Mutating a nanobody against a DUF1801 domain-containing protein

The target was a DUF1801 domain-containing protein from Hydrogenophaga sp. PAMC20947.

Target sequence: MTPFQSQAVAAKFASYPPEAREALLALREIAWETARSMPEVGGIEETLKWGEPAYGTKSKVGSTVRMDWKTRAPGSYALYFNCQTDLVETFRTLFPNDFVFEGNRALVFRLGETIPADSVAFCMAAAFSYHLNKKKQRSSAPRRSGR

Starting nanobody, numbered sequentially along the chain: DVQLVESGGGLVQAGGSLRLSCAASGFTFSDFDMYWGRQAPGKGREWVSGIHYEGNIKAYASSVKGRFTISRDNAKNTLYLQMNNLKPEDTALYYCVKLDDIDSDSSGRSRIYLYWGQGTQVTVSS

Structure prediction before any mutation:
């Protein structure tokens, strides 16, 4: 398990019920493993945003990923993405059957069910490189003729 | 112009293997994530696999995980799909796919486009 860098974040994870804590810790490890495989994004930092564990790139080339479990929906937990990005829309287009989606902001998981860890890692990678990819798209993609 | 040209399809018996290739041109291939999709007769298109632009992060549909391997060669602008232990339900037209948008997202959302190649037919006999 990757050590916590923030006592506040460690306390947040400790506050979850045991099953939810284990599920969110698994998502947390995917975030760290994904970021370690992406040296071009310059690492991620772990914070709390609105009381939720949050993972953003230090170099600001990515969009922040958040995760949480809510007492109002005790059987589920989620990954949250900035709703002003096209990330969740992209994931819905590419992976319509791999996730349960909530609006333009969340991938929702059920406690006790196996998650598609490689698809989750792919989604987190897209978030961590979001602005870098948008810069590449604007500079690399030709305008389509008769598109 | 973006061009995606698939090859390597064919007729194969169940349990067999095929390797698909996609030759890409008209864009900087190494800057983009790439995908394989497929369409079985009488069914909608479904995604098969995706690969990050560096080639180190890969994802698979549950129906092909453990049997198919996506890879890329950025020096050759080529995407690959190694398909092992093929089943009759893998019969489909297989497409190389590039995702892009055509509008700015500075303050509004861009429209997402999927560029699909022409496809290569894979037929798996029982």
């Amino acid at each position: 398990m990757t050590p916590f860098q923030s006592q506040a974040v460690a306390a947040k994870f400790a506050s979850y019920p045991p099953e939810a804590r284990e599920a969110l810790l698994a998502l947390r490890e995917i975030a760290w493993e994904t970021a370690r495989s992406m040296p071009e994004v310059g690492g991620i930092e772990e914070t709390l945003k609105w009381g939720e564990p949050a993972y953003g790139t230090k170099s600001k080339v990515g969009s922040t990923v958040r995760m949480d479990w809510k007492t109002r929906a005790p059987g589920s937990y989620a990954l949250y993405f900035n709703c002003q990005t096209d990330l969740v829309e992209t994931f819905r287009t590419l992976f319509p059957n791999d996730f349960v989606f909530e609006g333009n902001r969340a991938l929702v998981f059920r406690l006790g069910e196996t998650i598609p860890a490689d698809s989750v890692a792919f989604c987190m990678a897209a978030a961590f490189s979001y602005h870098l990819n948008k810069k590449k798209q604007r500079s690399s993609a030709p305008r389509r003729s008769g598109r | 112009d973006v061009q995606l040209v698939e090859s390597g399809g064919g007729l194969v018996q169940a349990g067999g293997s095929l390797r698909l290739s996609c030759a890409a041109s008209g864009f900087t291939f190494s800057d983009f994530d790439m995908y394989w999709g497929r369409q079985a007769p009488g069914k909608g298109r479904e995604w098969v696999s995706g690969i990050h632009y560096e080639g180190n992060i890969k994802a698979y549909a549950s129906s092909v995980k453990g049997r198919f391997t996506i890879s890329r060669d950025n020096a050759k602008n080529t995407l690959y799909l190694q398909m092992n232990n093929l089943k009759p339900e893998d019969t489909a037209l297989y497409y190389c796919v590039k995702l892009d948008d055509i509008d700015s997202d500075s303050s509004g959302r861009s429209r997402i486009y999927l560029y699909w190649g022409q496809g290569t037919q894979v037929t798996v006999s029982s």

All structures and binding effects described here were predicted from computer models, not measured.

Introducing Tyr115Phe into the nanobody's CDR3 was predicted to leave binding about the same. The tyrosine had only grazed target Arg144, and phenylalanine found no lasting partner, while nanobody Leu99 lost contact with target Leu94. The hydroxyl appeared dispensable, and the starting design remained the parent sequence.

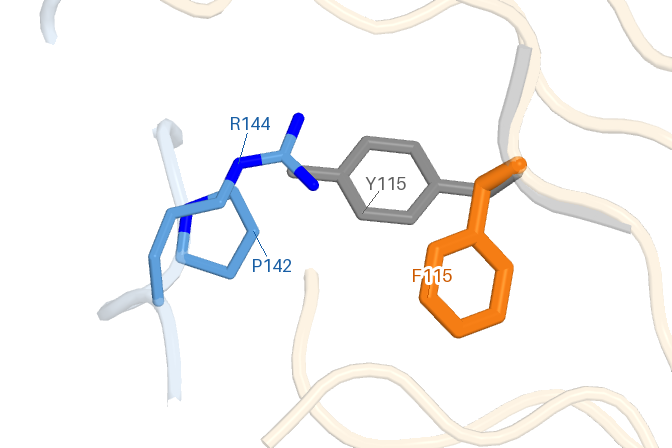
Tyr115Phe near target Pro142 and Arg144, with the old side chain gray, the new one orange and target residues blue. In every panel, a dashed line is a polar contact in that particular model; the discussion ignores those that don't recur across predictions.

What Tyr115Lys did to predicted binding was strengthen it, and this design became the parent sequence. Like phenylalanine, lysine made no persistent contact with the target, and nanobody Leu99 again left target Leu94. The contacts therefore did not explain the gain.

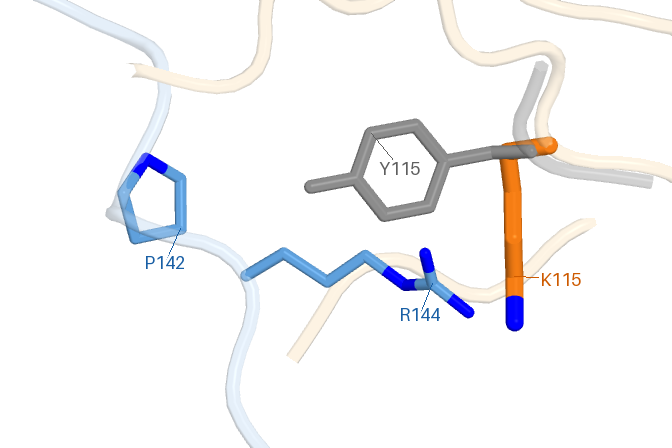
Tyr115Lys near target Pro142 and Arg144.

With Ile51Trp in CDR2, the modelled interaction was strongly disfavoured, and the mutation was dropped. Isoleucine had only brushed target Phe122, but with tryptophan no reliable complex emerged. This position usually points into a nanobody's core, so the bulky ring may have disturbed the loop's support.

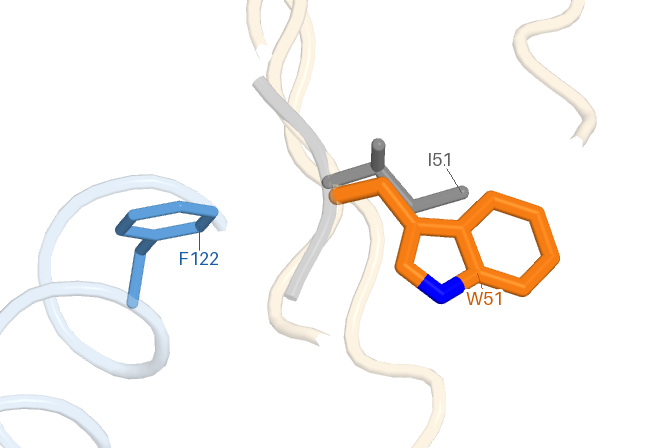
Ile51Trp beside target Phe122.

The predicted change in binding for Tyr35Ser in CDR1 was a large decrease. Tyrosine had rested against target Leu94 and Phe122, and the serine design could not be placed on the target with confidence. Serine was probably too small and polar to cover this hydrophobic patch, and Tyr35 stayed.

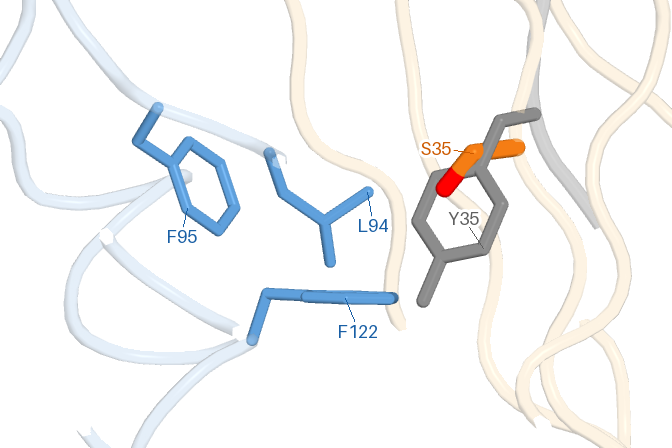
Tyr35Ser with target Leu94, Phe95 and Phe122.

Introducing Leu114Ala into CDR3 was predicted to lower binding sharply, so leucine was kept. It had leaned on target Thr93, which alanine failed to reach, and the backbone hydrogen bond from nanobody Tyr60 to target Asp118 also disappeared. Nanobody Tyr53, Ile57 and Leu99 gained contacts with target Asn133, Ala125 and Leu94, respectively, suggesting a shifted fit that did not compensate.

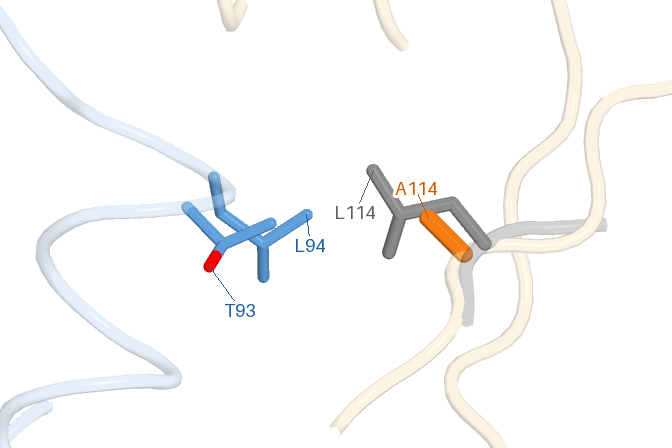
Leu114Ala with target Thr93 and Leu94.

What Tyr35Met did to computed binding was weaken it greatly, and it was discarded. As with serine, the contacts with target Leu94 and Phe122 gave way to an uncertain placement. Since methionine is sizeable and hydrophobic, the site seemed to need something more specific, perhaps tyrosine's flat, rigid ring.

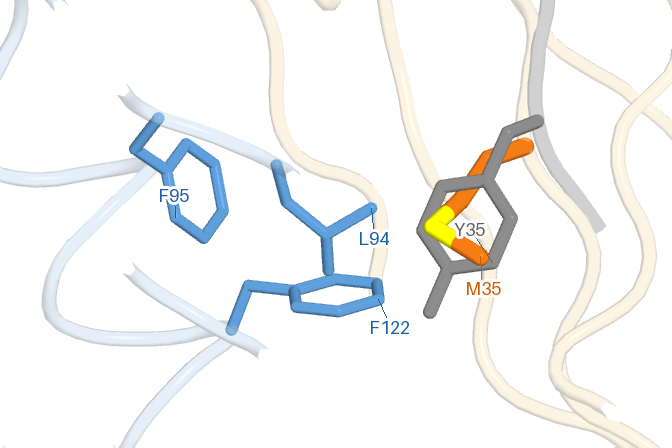
Tyr35Met with target Leu94, Phe95 and Phe122.

With Lys58Arg + Leu99Phe, the predicted interaction was heavily disfavoured, and neither was retained. In CDR2, lysine had skimmed target Asp118 and Phe122, whereas arginine skimmed only Asp118. In CDR3, phenylalanine kept leucine's contact with target Thr90 and added Leu94. However, nanobody Trp47 lost contact with target Asp98, Ala59 lost target Asp118, and Tyr60 lost its backbone hydrogen bond to that aspartate. Either larger side chain might have displaced this edge of the interface.

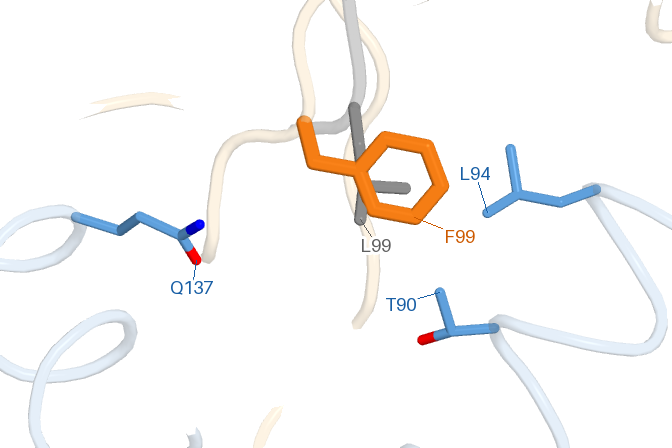
Leu99Phe with target Thr90, Leu94 and Gln137.

The predicted change in binding for Asp101Ser + Tyr113Phe, both in CDR3, was an increase, and the pair entered the parent sequence. Asp101 had formed a salt bridge with target Lys134 but also sat near the like charge of target Asp86. Serine gave up both and lightly touched target Gln137. Neither ring at 113 engaged the target consistently. Relief of repulsion was a plausible cause, though the two mutations were not tested separately.

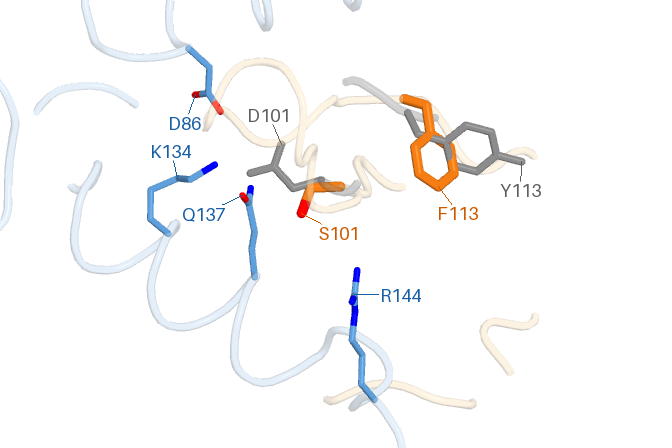
Asp101Ser + Tyr113Phe with target Asp86, Lys134, Gln137 and Arg144.

Introducing Glu54Leu into CDR2 left predicted binding essentially intact, and the parent sequence stood. Glutamate had lain close to the like-charged target Glu40, while leucine made only glancing contact with target Ser37, Pro39 and Glu40. Elsewhere, nanobody Arg109 gained a hydrogen bond to the backbone of target Cys83. Removing the repulsion apparently was not enough.

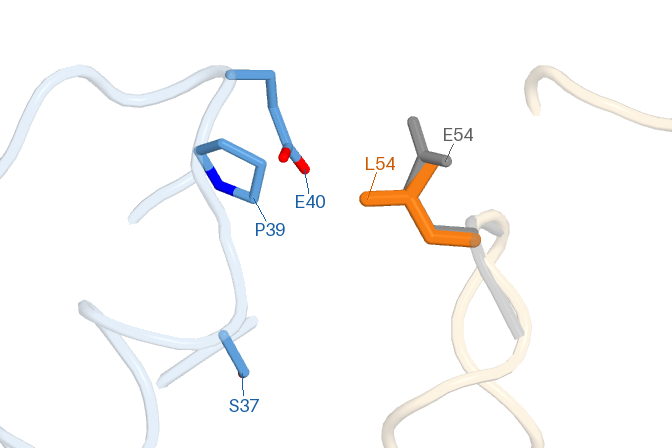
Glu54Leu with target Ser37, Pro39 and Glu40.

What His52Met in CDR2 did to modelled binding was weaken it severely, so histidine stayed. Histidine had nestled against target Met38, whereas methionine lay against target Phe122 and Ala125. The new hydrophobic contacts seemed a poor substitute for the fit of a compact, polar ring.

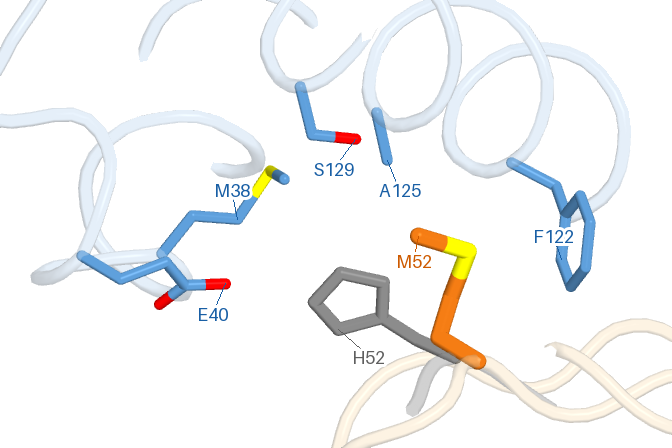
His52Met with target Met38, Phe122 and Ala125.

With Asp33Asn in CDR1, the predicted interaction was largely unaffected, and the mutation was not carried forward. Both side chains met target Phe122, although nanobody His52 lost contact with target Met38. Asparagine has nearly the shape of aspartate, so the negative charge appeared unnecessary.

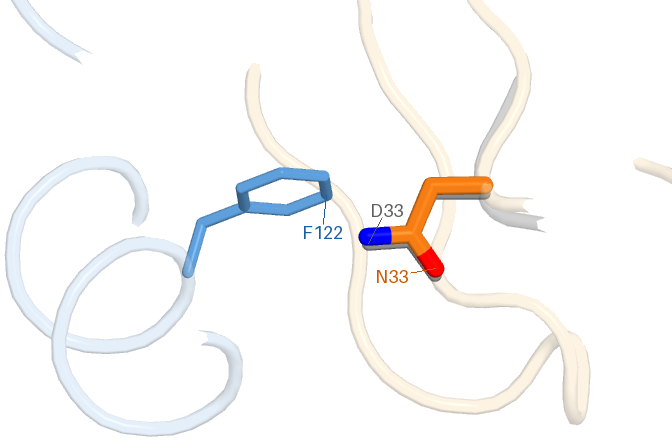
Asp33Asn beside target Phe122.

The predicted change in binding for Asp33Gln was a steep decrease, and aspartate remained. Glutamine also met target Phe122 and also cost nanobody His52 its contact with target Met38. This time, however, nanobody Tyr53 lost both its hydrogen bond and its packing with target Glu40. Given that asparagine was tolerated, the extra methylene probably crowded CDR2.

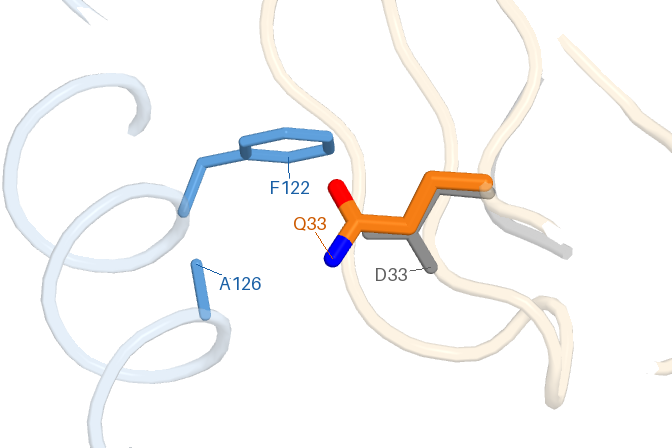
Asp33Gln with target Phe122 and Ala126.

Introducing Tyr53Leu into CDR2 was predicted to lower binding, and it was set aside. Tyrosine had lain against target Glu40 and hydrogen-bonded to it, while leucine, lacking a hydroxyl, merely brushed target Asn133 and Lys136. Nanobody His52 and Ile112 also lost target Met38 and Thr90, respectively. New hydrogen bonds from nanobody Asp31 to target Gln137 and Ser140, and a salt bridge from nanobody Glu54 to target Lys136, did not appear to make up the loss.

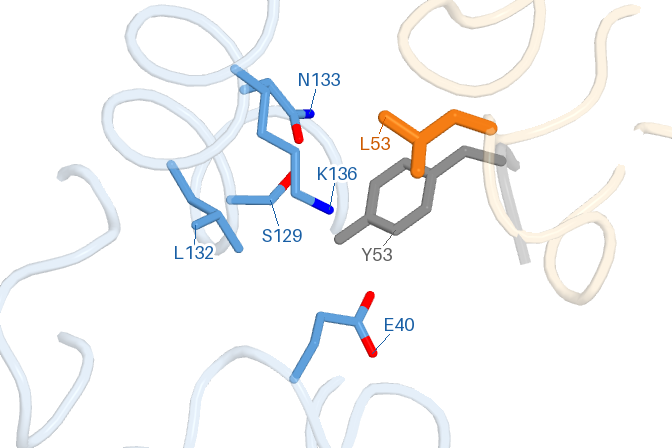
Tyr53Leu with target Glu40, Asn133 and Lys136.

What Glu54Asn did to predicted binding was strengthen it, and it joined the parent sequence. Where glutamate had faced a like charge, asparagine hydrogen-bonded to target Glu40 and to the backbone of target Ser37. Nanobody Ile57 also gained contact with target Ala121. Leucine had removed the charge without benefit, so the improvement likely depended on the amide's hydrogen bonds.

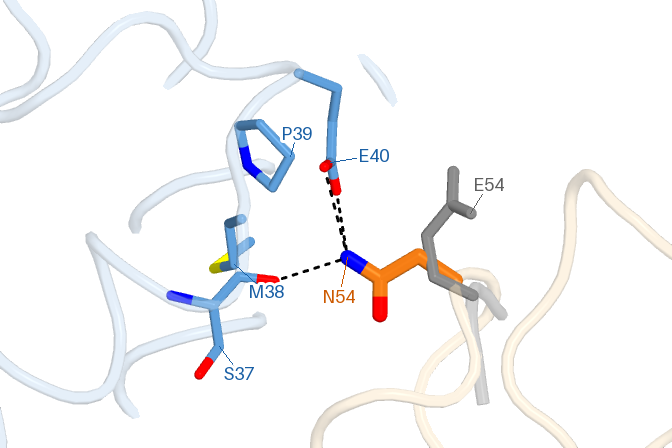
Glu54Asn with target Ser37, Met38, Pro39 and Glu40.

With Asp31Glu in CDR1, the modelled interaction was practically unchanged, and the parent sequence was kept. Both residues sat against target Lys136 and hydrogen-bonded to it through their own backbone. Such a bond depends little on side-chain length, which may explain the tolerance.

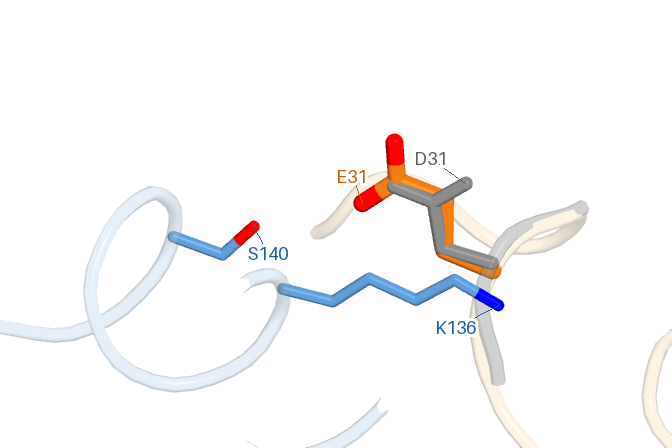
Asp31Glu with target Lys136 and Ser140.

The predicted change in binding for Gly50Ser in CDR2 was negligible, and glycine was kept. Serine turned a faint contact with target Phe122 into a firmer one. Meanwhile, nanobody Ala59 gained target Ser119 but lost Phe122, and nanobody Trp47 lost a hydrogen bond to target Asp98. Gains and losses seemed to cancel.

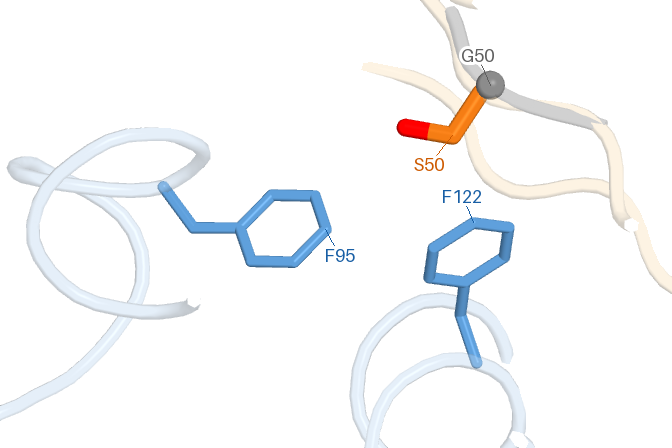
Gly50Ser with target Phe95 and Phe122.

Introducing Arg109Gln into CDR3 was predicted to leave binding much as it was, and it was not adopted. Neither residue held a lasting contact with the target, so the positive charge probably contributed little.

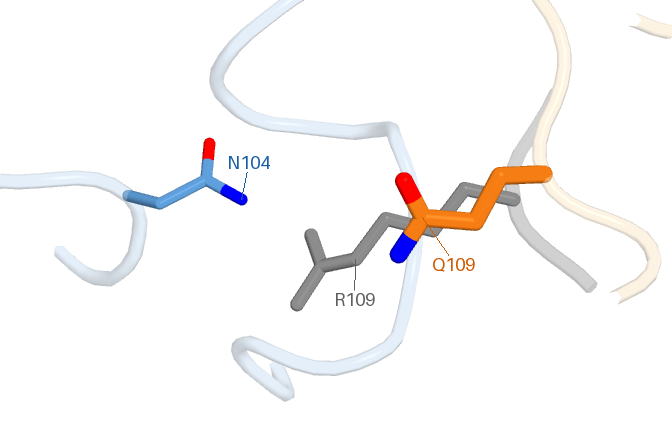
Arg109Gln near target Asn104.

What Asp105Gly in CDR3 did to computed binding was leave it roughly as it was, and the parent sequence was retained. Neither aspartate nor glycine had a regular partner on the target, consistent with this part of the loop lying outside the interface.

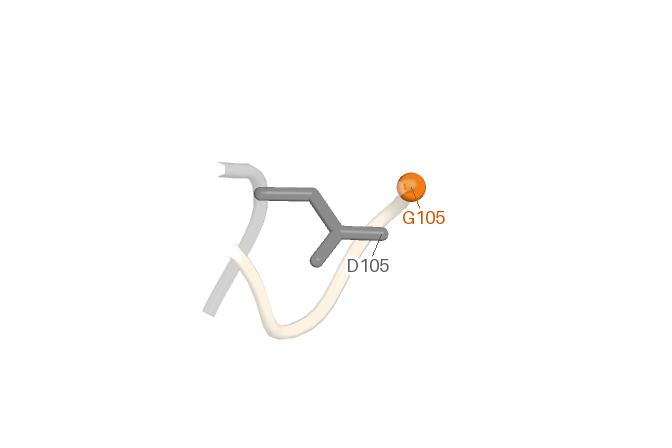
Asp105Gly, with the old nanobody overlaid on the new pose and no target residue close enough to draw.

The best design carried Glu54Asn + Asp101Ser + Tyr113Phe + Tyr115Lys. Its predicted binding was far better than that of the starting nanobody, and its interface was modelled with confidence.

Final sequence: DVQLVESGGGLVQAGGSLRLSCAASGFTFSDFDMYWGRQAPGKGREWVSGIHYNGNIKAYASSVKGRFTISRDNAKNTLYLQMNNLKPEDTALYYCVKLDSIDSDSSGRSRIFLKWGQGTQVTVSS

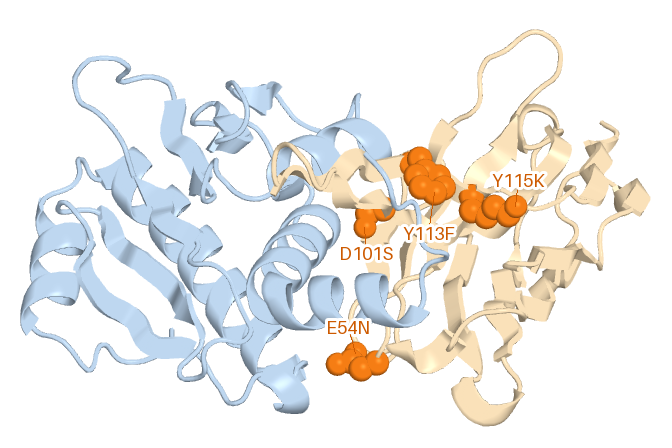
The final complex, with the target pale blue, the nanobody pale orange and side chains that differ from the start as orange spheres.

Overall, the predictions favoured keeping a closely fitted hydrophobic centre, with nanobody Tyr35 against target Leu94 and Phe122, Leu114 against target Thr93, and a short aspartate or asparagine at 33 beside target Phe122. In CDR2 they favoured His52 against target Met38, with the hydrogen-bonding Tyr53 and Asn54 facing target Glu40. The best model also placed nanobody Trp47 against target Phe95 and Asp98, Ile57 against target Met38 and Phe122, and Tyr60 and Lys65 at target Asp118.

Near the target's acidic Glu40 and Asp86, the predictions favoured small, neutral, polar residues over nanobody carboxylates. The evidence was direct for Asn54, whereas Ser101, which hydrogen-bonded to target Gln137 in the best model, shared its credit with Phe113. Lysine was preferred at 115 for no visible reason, and nanobody positions 31, 50, 105 and 109 tolerated the substitutions tried. The changes to avoid were replacing the rings at 35, 52 or 53 with non-aromatic side chains, shortening Leu114, adding bulk at 33 or 51, and combining Arg58 with Phe99.